Here is our target, the protein component of ribonuclease P from an unclassified Oleiphilus: MTETSDKTFPKSIRLLNAKDYSEVFSSVDIKISTQFFLCLARKRHDTNPRLGIIVAKKNVRLAVNRNRVKRLLRESFRHHKQDIPSYDIVLLAKHSSNQAEAEKISKELQYVWRKLKQKAKS

And here is our starting binder, a 118-residue nanobody, numbered straight along the chain rather than by an antibody scheme: EVQLVESGGGLVQAGGSLRLSCAASGSTLSDNINRWYRQAPGKQRELVASILPDGSTYYVDSVKGRFTISRDNAENTLYLQMNSLKPEDTAVYYCWDLDLGDGMPKYWGQGTQVTVSS

Folding the sequences together gives this model.
């Protein structure tokens, strides 16, 4: 069992292909909009959540910044997945995330996960 | 102003092929999620194919192996190559663009008619 970046974000917890993303965009069950992110989620019938990340060039122009935001998103998801309900989740980074402090991003992501859990119980 | 202009539709016999085009202005398709939809008479508009910014694609089962979605970044044009056409493929085909910027606005083309005769 390897402990590479692939193991910290393994295939079992991520959206893998265009079909996965397309299905979330076609039927959004929960939408959460924050300062830095738009979260779109579709209910799964499996036991674990999955994450797809979108950091568009028009929102975050520099590749180094896009990679930083993606890294922060993956880290947050991995650390909190026990508390994240079984949904297929697309997180889109807004322009405001571009140079936001890591602590602010982390706190806002914790809010996103908490809000998602609350909305999933309704 | 975003404009999507479809072309390439027409009448074709069963088993034939058509290539639909969607020329975009005001939006960079390669940065976005793009789709082809179709609407047959008396039916709801349905997804046909999707392409993501990374080039990965998705097709509904009824068109897999027969249709190919692609994008030409230099021409800012979305394509749908339709092979082995069947009468049930008869529909108005629509280009669709989801801008991944803030607000995630969606844009539709006007549609192009495809008619497949038996």
């Amino acid at each position: 069992m390897t402990e590479t970046s692939d193991k910290t974000f393994p295939k079992s917890i991520r959206l893998l292909n265009a079909k996965d993303y397309s299905e979330v965009f076609s039927s959004v069950d929960i939408k959460i909009s924050t300062q830095f992110f738009l979260c779109l989620a579709r209910k799964r019938h499996d036991t674990n959540p999955r994450l797809g990340i979108i950091v568009a060039k028009k929102n975050v122009r520099l590749a180094v910044n896009r990679n930083r935001v993606k890294r922060l998103l993956r880290e947050s998801f991995r650390h909190h997945k026990q508390d994240i309900p079984s949904y297929d989740i697309v997180l889109l980074a807004k322009h405001s995330s571009n140079q936001a402090e890591a602590e602010k991003i982390s706190k806002e992501l914790q809010y996103v996960w908490r809000k998602l859990k609350q909305k999933a119980k309704s | 102003e975003v404009q999507l202009v479809e072309s390439g539709g027409g009448l074709v016999q069963a088993g034939g092929s058509l290539r639909l085009s969607c020329a975009a202005s005001g939006s960079t398709l390669s940065d976005n999620i793009n789709r082809w939809y179709r609407q047959a008479p008396g039916k709801q508009r349905e997804l046909v194919a999707s392409i993501l910014p990374d080039g990965s694609t998705y097709y509904v089962d009824s068109v897999k192996g027969r249709f190919t979605i692609s994008r030409d970044n230099a021409e800012n044009t979305l394509y749908l190559q339709m092979n082995s056409l069947k009468p049930e493929d008869t529909a108005v085909y629509y280009c669709w663009d989801l801008d991944l910027g803030d607000g995630m606005p969606k844009y539709w083309g006007q549609g192009t008619q495809v008619t497949v005769s038996s």

The site on the target has three parts. Helices supply Ala18, Lys19, Tyr21, Ser22, Phe25, Ser26 and His95. Strands supply Leu38, Ile54, Leu92 and Ala93, and loops add Ala56, Lys57, Lys58, Asn59 and Lys94. Every structure and outcome here is computed, and none has been checked by experiment. Each mutant makes one swap in the best design so far and is compared with it.

## Mutant 1: I33K

We begin in CDR1 with I33K, and its predicted effect on binding is neutral. The binder's Ile33 rests against the target's Phe25. Lysine, flexible and charged, finds no lasting partner, and the nanobody adopts a different pose. That rearrangement may make up for the lost contact, but we gain nothing, so isoleucine stays.

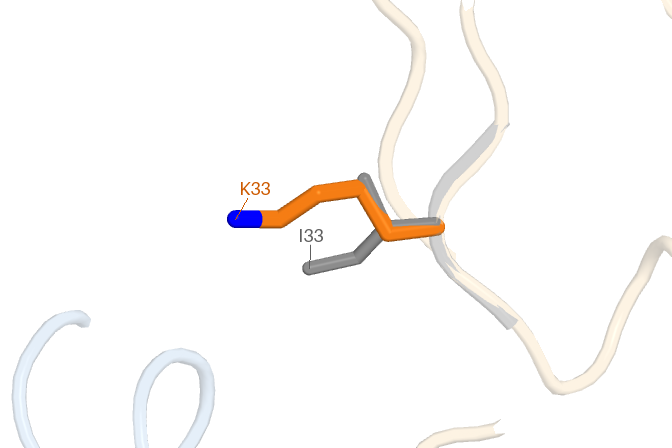
I33K, with the old binder laid onto the new pose and no target residue near enough to draw; close-ups show old side chains in gray, new ones in orange and target residues in blue. Throughout, dashed lines are the polar contacts of just the one model drawn; the text goes by what most predictions agree on, which may be fewer bonds.

## Mutant 2: L52Y

When we model L52Y, in CDR2, the complex is destabilized. The binder's Leu52 sits against Ala18 and Tyr21 on the target's helix. With tyrosine there, we no longer get a reliable pose. A broad, rigid ring is probably an awkward fit for the space leucine fills.

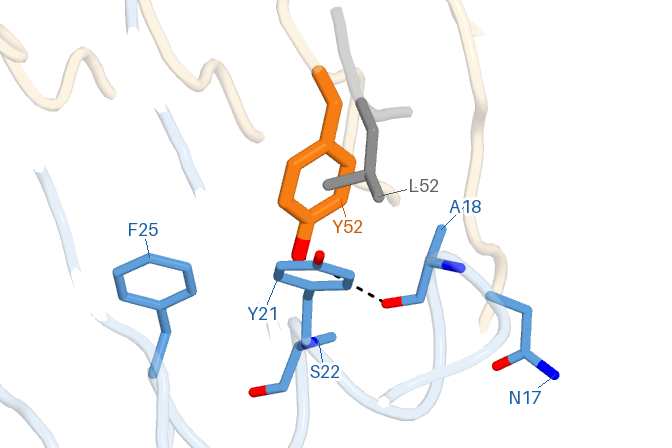
L52Y, with the target's Asn17, Ala18, Tyr21, Ser22 and Phe25.

## Mutant 3: Y58Q

Introducing Y58Q, also in CDR2, is expected to lower binding. The binder's Tyr58 lies across the target's Ala18, Lys19 and Ser22. Glutamine can form hydrogen bonds, but it has no ring to cover that stretch of helix, which may be why the pose becomes uncertain.

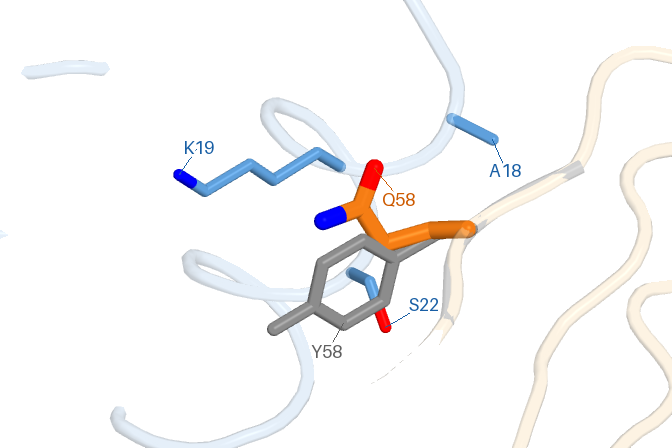
Y58Q laid onto the earlier pose, with the target's Ala18, Lys19 and Ser22.

## Mutant 4: M104I

Predicted affinity after M104I stands below that of the best design so far. The binder's Met104, in CDR3, touches a hydrophobic patch made of the target's Phe25, Leu38, Leu40 and Leu92. Isoleucine is hydrophobic too, yet gives no dependable pose. It branches near the backbone and presumably lacks methionine's flexible reach.

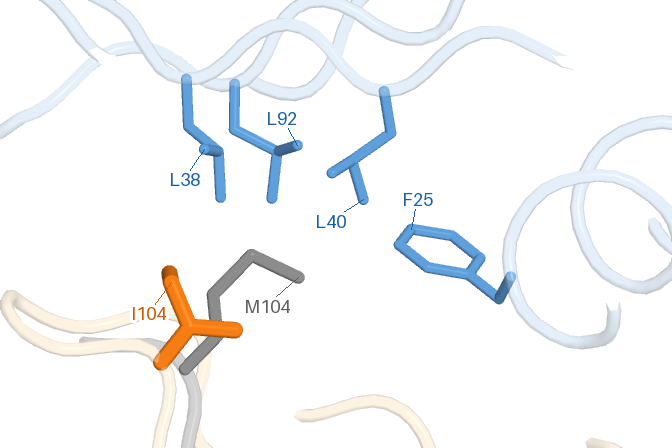
M104I, with the target's Phe25, Leu38, Leu40 and Leu92.

## Mutant 5: Y58P

Introduce Y58P, and what you get is a decline in predicted binding. The binder again gives up the aromatic ring that covers the target's Ala18, Lys19 and Ser22, and its placement becomes doubtful. Proline offers much less surface, and it may also distort the local backbone.

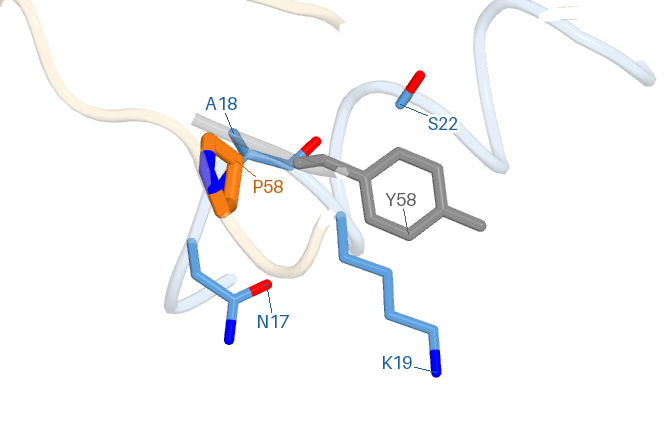
Y58P laid onto the earlier pose, with the target's Asn17, Ala18, Lys19 and Ser22.

## Mutant 6: L100V

The bottom line on L100V is poorer predicted binding. The binder's Leu100, in CDR3, leans on the target's Leu92, while the valine mutant has no pose we can trust. Valine is one carbon smaller and may simply fall short of that strand.

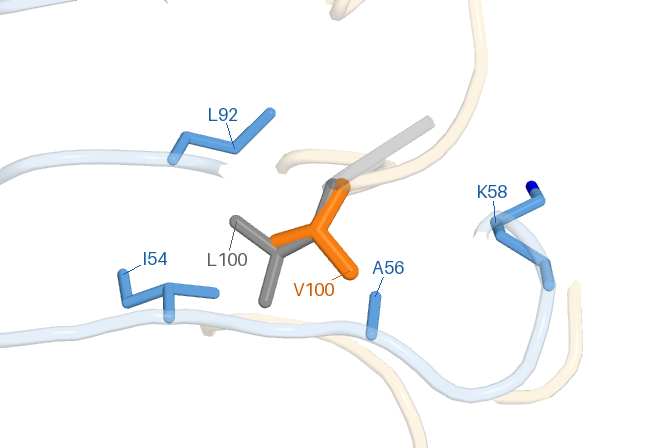
L100V laid onto the earlier pose, with the target's Ile54, Ala56, Lys58 and Leu92.

## Mutant 7: Y58F

For Y58F, the computed effect on binding is negligible. Phenylalanine keeps tyrosine's contacts with the target's Ala18 and Lys19, though it lets go of Ser22. Set this beside glutamine and proline, and the ring seems to matter much more than the hydroxyl. With no gain, we keep tyrosine.

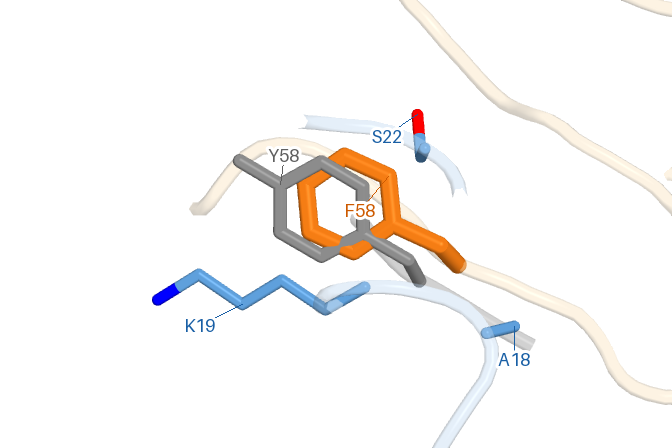
Y58F, with the target's Ala18, Lys19 and Ser22.

## Mutant 8: L52M

When L52M is modeled, the complex is essentially unaffected. Methionine meets the target's Ala18 and Tyr21, just as leucine does. Both are medium-sized and hydrophobic, and methionine can probably bend to fit where tyrosine cannot. Leucine stays.

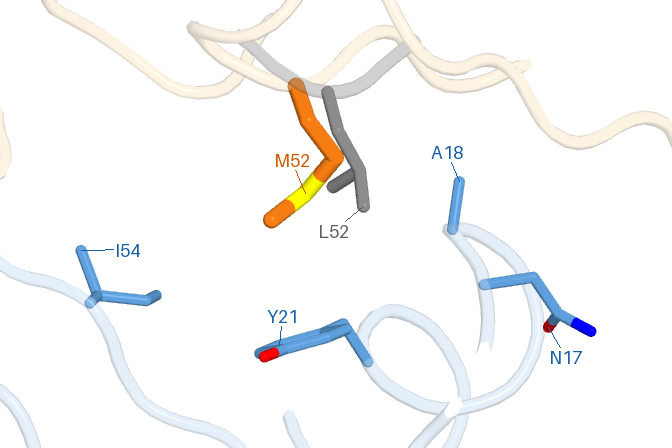
L52M, with the target's Asn17, Ala18, Tyr21 and Ile54.

## Mutant 9: D99P

Introducing D99P, in CDR3, is predicted to leave binding about intact. The binder's Asp99 forms a salt bridge with the target's Lys58, whereas proline only grazes the target's Lys31, and the pose shifts.

The binder's Leu52 loses the target's Tyr21, and its Leu100 loses Leu92. In exchange, the binder's Ser30 backbone hydrogen-bonds to the target's Lys58, its Arg35 meets Phe25, and its Asp54 meets Ala56. These changes appear to cancel out, and we keep aspartate.

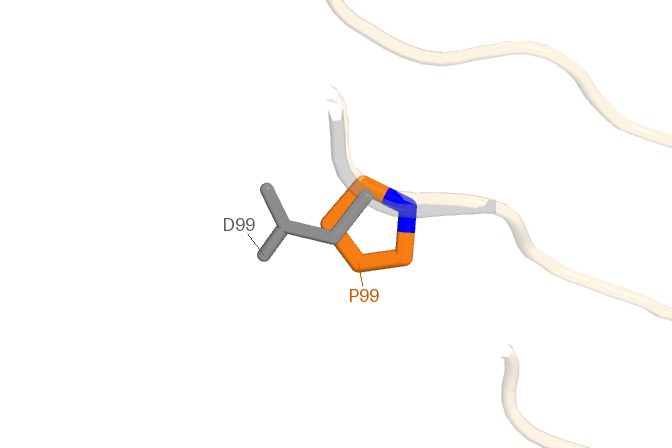
D99P, with the old binder laid onto the new pose and no target residue near enough to draw.

## Mutant 10: D102N

After D102N, computed affinity falls below that of the best design so far. The binder's Asp102, in CDR3, only brushes the target's Lys94, yet asparagine leaves the pose unsettled. So faint a contact doesn't explain the result. Perhaps the negative charge helps at a distance on this lysine-rich surface.

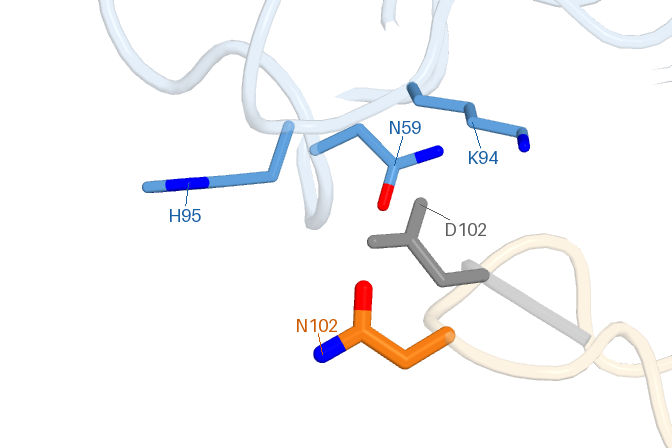
D102N laid onto the earlier pose, with the target's Asn59, Lys94 and His95.

## Mutant 11: M104G

Make the swap M104G, and you get a drop in predicted binding. Glycine removes the side chain that spans the target's Phe25, Leu38, Leu40 and Leu92, and no convincing pose emerges. Together with isoleucine, this suggests the patch needs a hydrophobic group with enough reach.

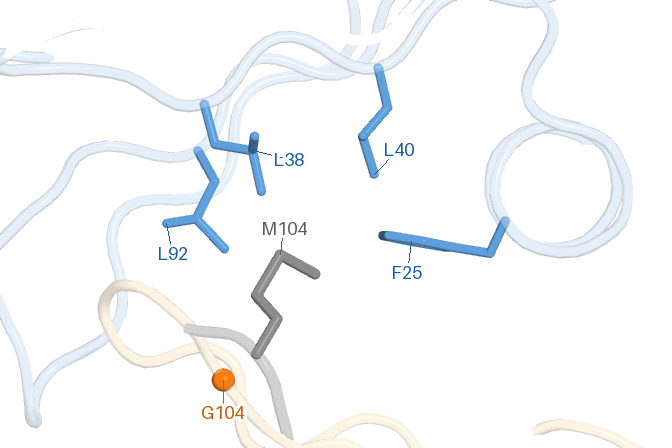
M104G laid onto the earlier pose, with the target's Phe25, Leu38, Leu40 and Leu92.

## Mutant 12: S50D

The bottom line on S50D is improved predicted binding. The binder's Ser50, in CDR2, hardly reaches the target's Ser22. Aspartate both presses against that serine and hydrogen-bonds to it. The longer side chain seems to close the gap, and a carboxylate is a good acceptor for a hydroxyl. We carry Asp50 forward.

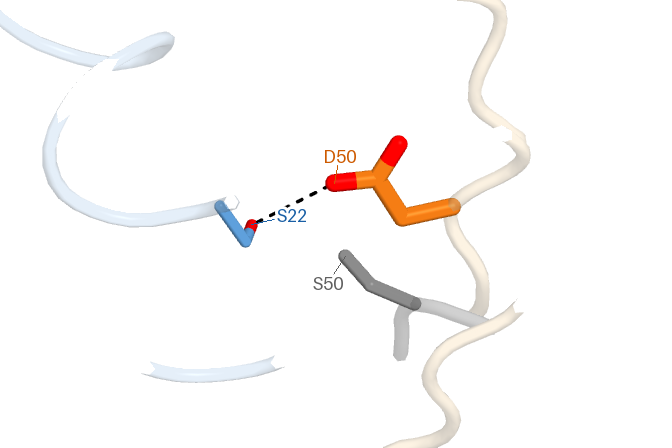
S50D, with the target's Ser22.

## Mutant 13: R35Q

The predicted effect of R35Q on binding is strongly unfavorable. The binder's Arg35, in CDR1, hydrogen-bonds to both the backbone and side chain of the target's Ser22, and to Ser26 as well. With glutamine, the pose is unreliable. It is shorter and has fewer donors, so it probably cannot bridge those two turns of helix.

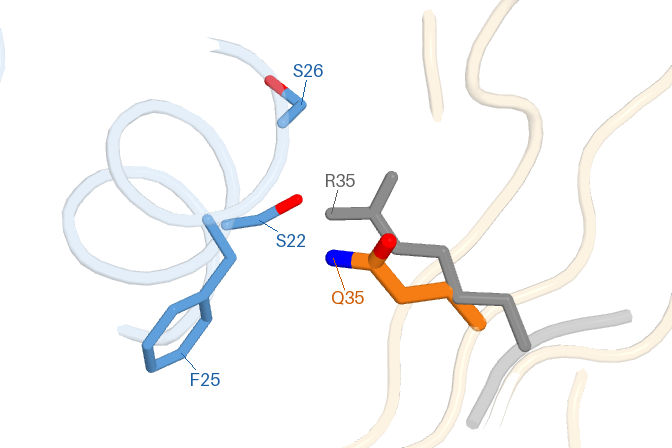
R35Q, with the target's Ser22, Phe25 and Ser26.

## Mutant 14: P53N

When we model P53N, in CDR2, the complex is stabilized. The binder's Pro53 has no persistent contact with the target, and asparagine only skims the target's Ile54, too little to account for the gain. Releasing proline's grip on the backbone may let the loop settle, but that is a guess. Asn53 joins Asp50 in the best design so far.

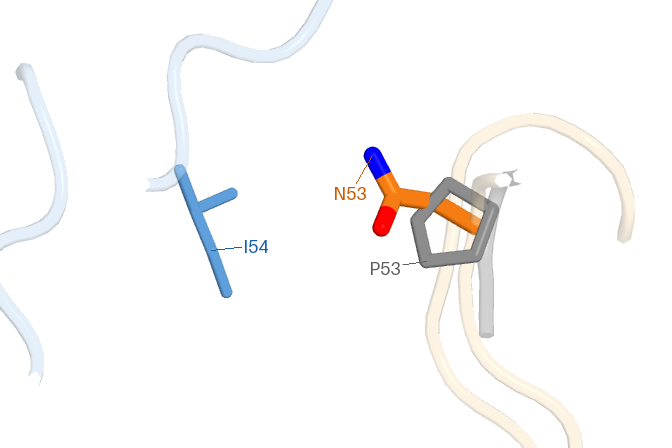
P53N, with the old binder laid onto the new pose beside the target's Ile54.

## Mutant 15: D50L

Introducing D50L is expected to lower binding sharply. The binder's Asp50 hydrogen-bonds to the target's Ser22, which leucine's side chain cannot do, and the pose becomes doubtful. The original serine lacked that bond too, so leucine may do further harm by crowding a polar spot with hydrophobic bulk.

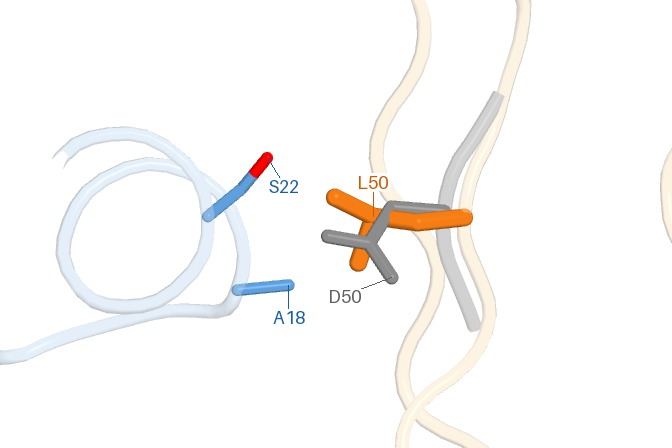
D50L laid onto the earlier pose, with the target's Ala18 and Ser22.

## Mutant 16: L52A

Predicted affinity after L52A stands far below that of the best design so far. Alanine removes most of the side chain that fits against the target's Ala18 and Tyr21, and we get no trustworthy pose. This looks like a preference for size, with alanine too small, tyrosine too bulky, and leucine or methionine comfortable.

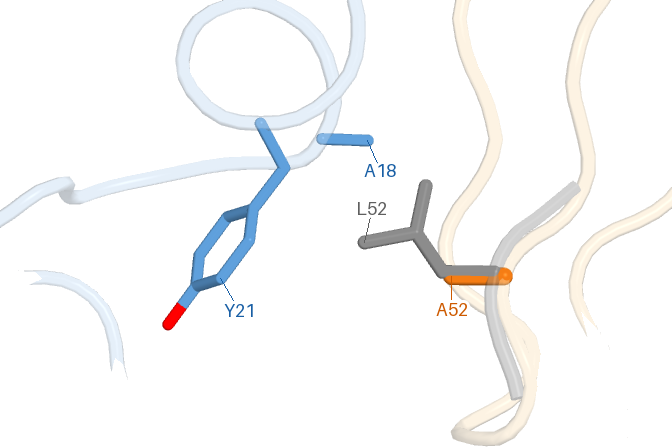
L52A laid onto the earlier pose, with the target's Ala18 and Tyr21.

## Mutant 17: L98F

Introduce L98F, in CDR3, and what you get is a large improvement in predicted binding. The binder's Leu98 touches the target's Phe25. Phenylalanine keeps that contact and extends to Leu92, so its ring likely fills the hydrophobic patch more fully.

Over in CDR1, the binder's Asp31 now settles against the target's Ala56 and Lys57 and hydrogen-bonds to the Lys57 backbone. Some of the gain may come from there. We carry Phe98 forward.

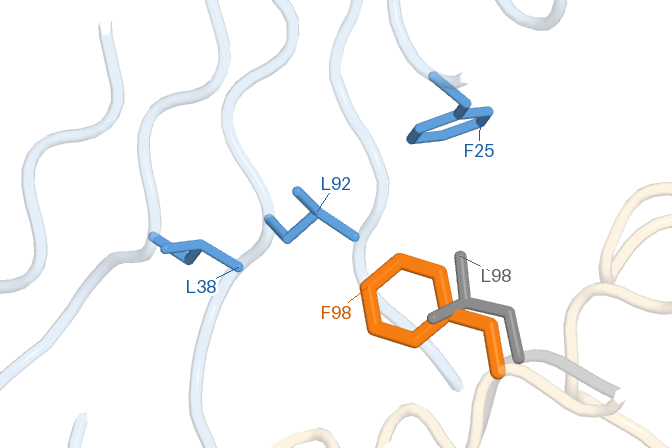
L98F, with the target's Phe25, Leu38 and Leu92.

## Mutant 18: I33T

The bottom line on I33T is weaker predicted binding. Threonine still touches the target's Phe25, as isoleucine does, and the binder's Phe98 even picks up the target's Leu40, so the contacts don't explain the loss. A hydroxyl may sit poorly against that ring in this pose. Lysine was tolerated here, but in an earlier design and a different pose. Isoleucine stays.

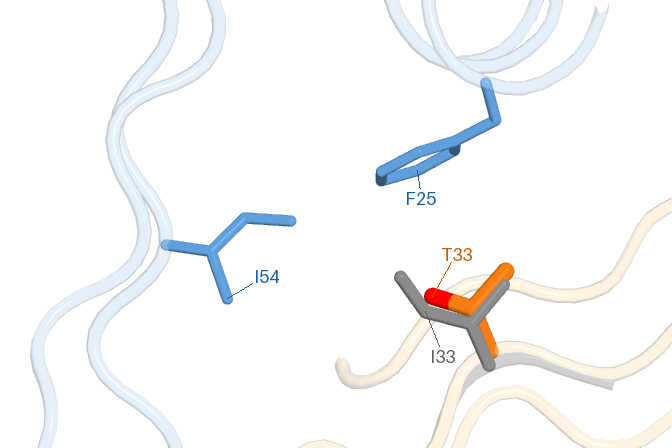
I33T, with the target's Phe25 and Ile54.

## What this target wants

The best design overall carries S50D, P53N and L98F, and its predicted binding is far better than where we started, with a confidently modeled interface. Here is its sequence: EVQLVESGGGLVQAGGSLRLSCAASGSTLSDNINRWYRQAPGKQRELVADILNDGSTYYVDSVKGRFTISRDNAENTLYLQMNSLKPEDTAVYYCWDFDLGDGMPKYWGQGTQVTVSS

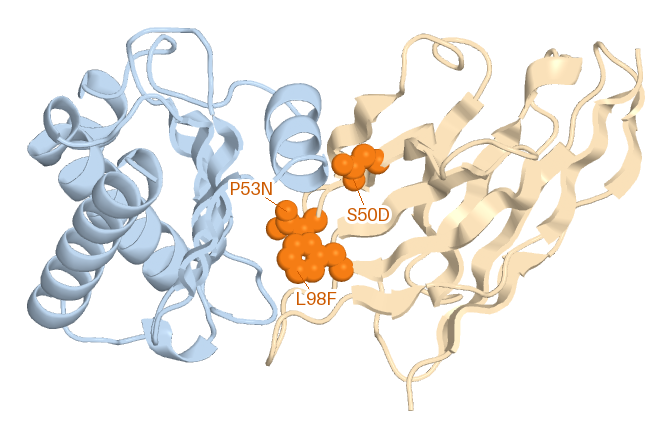
The whole final complex, with the target in pale blue, the binder in pale orange and the side chains that differ from the start as orange spheres.

Along the target's helix, the predictions favor polar partners for the serines: the binder's Arg35 bridging Ser22 and Ser26, and its Asp50 bonding to Ser22. Beside them, they favor leucine or methionine at binder position 52, against the target's Ala18 and Tyr21, and an aromatic ring at 58, over Ala18 and Lys19.

On the hydrophobic patch, they favor the binder's Ile33 against the target's Phe25, and its Phe98 across Phe25 and Leu92. They also favor the long, flexible Met104, which ends up against the target's Leu38, Leu92 and Lys94.

At the target's lysine-rich loop, the final model has the binder's Thr28, Asp31 and Asn32 hydrogen-bonding to Lys58, though none of them was swapped. The binder's Asp99 adds a salt bridge that proved replaceable when the pose shifted. Its Leu100 now rests on the target's Ala56, with a backbone hydrogen bond to Asn59. Asn53 and Asp102 on the binder are favored too, for reasons their contacts leave unclear.

As for what to avoid on the binder, the predictions weigh most heavily against glutamine at 35, leucine at 50 and alanine at 52. They also discourage threonine at 33, tyrosine at 52, losing the ring at 58, neutralizing 102, and shorter side chains at 100 or 104.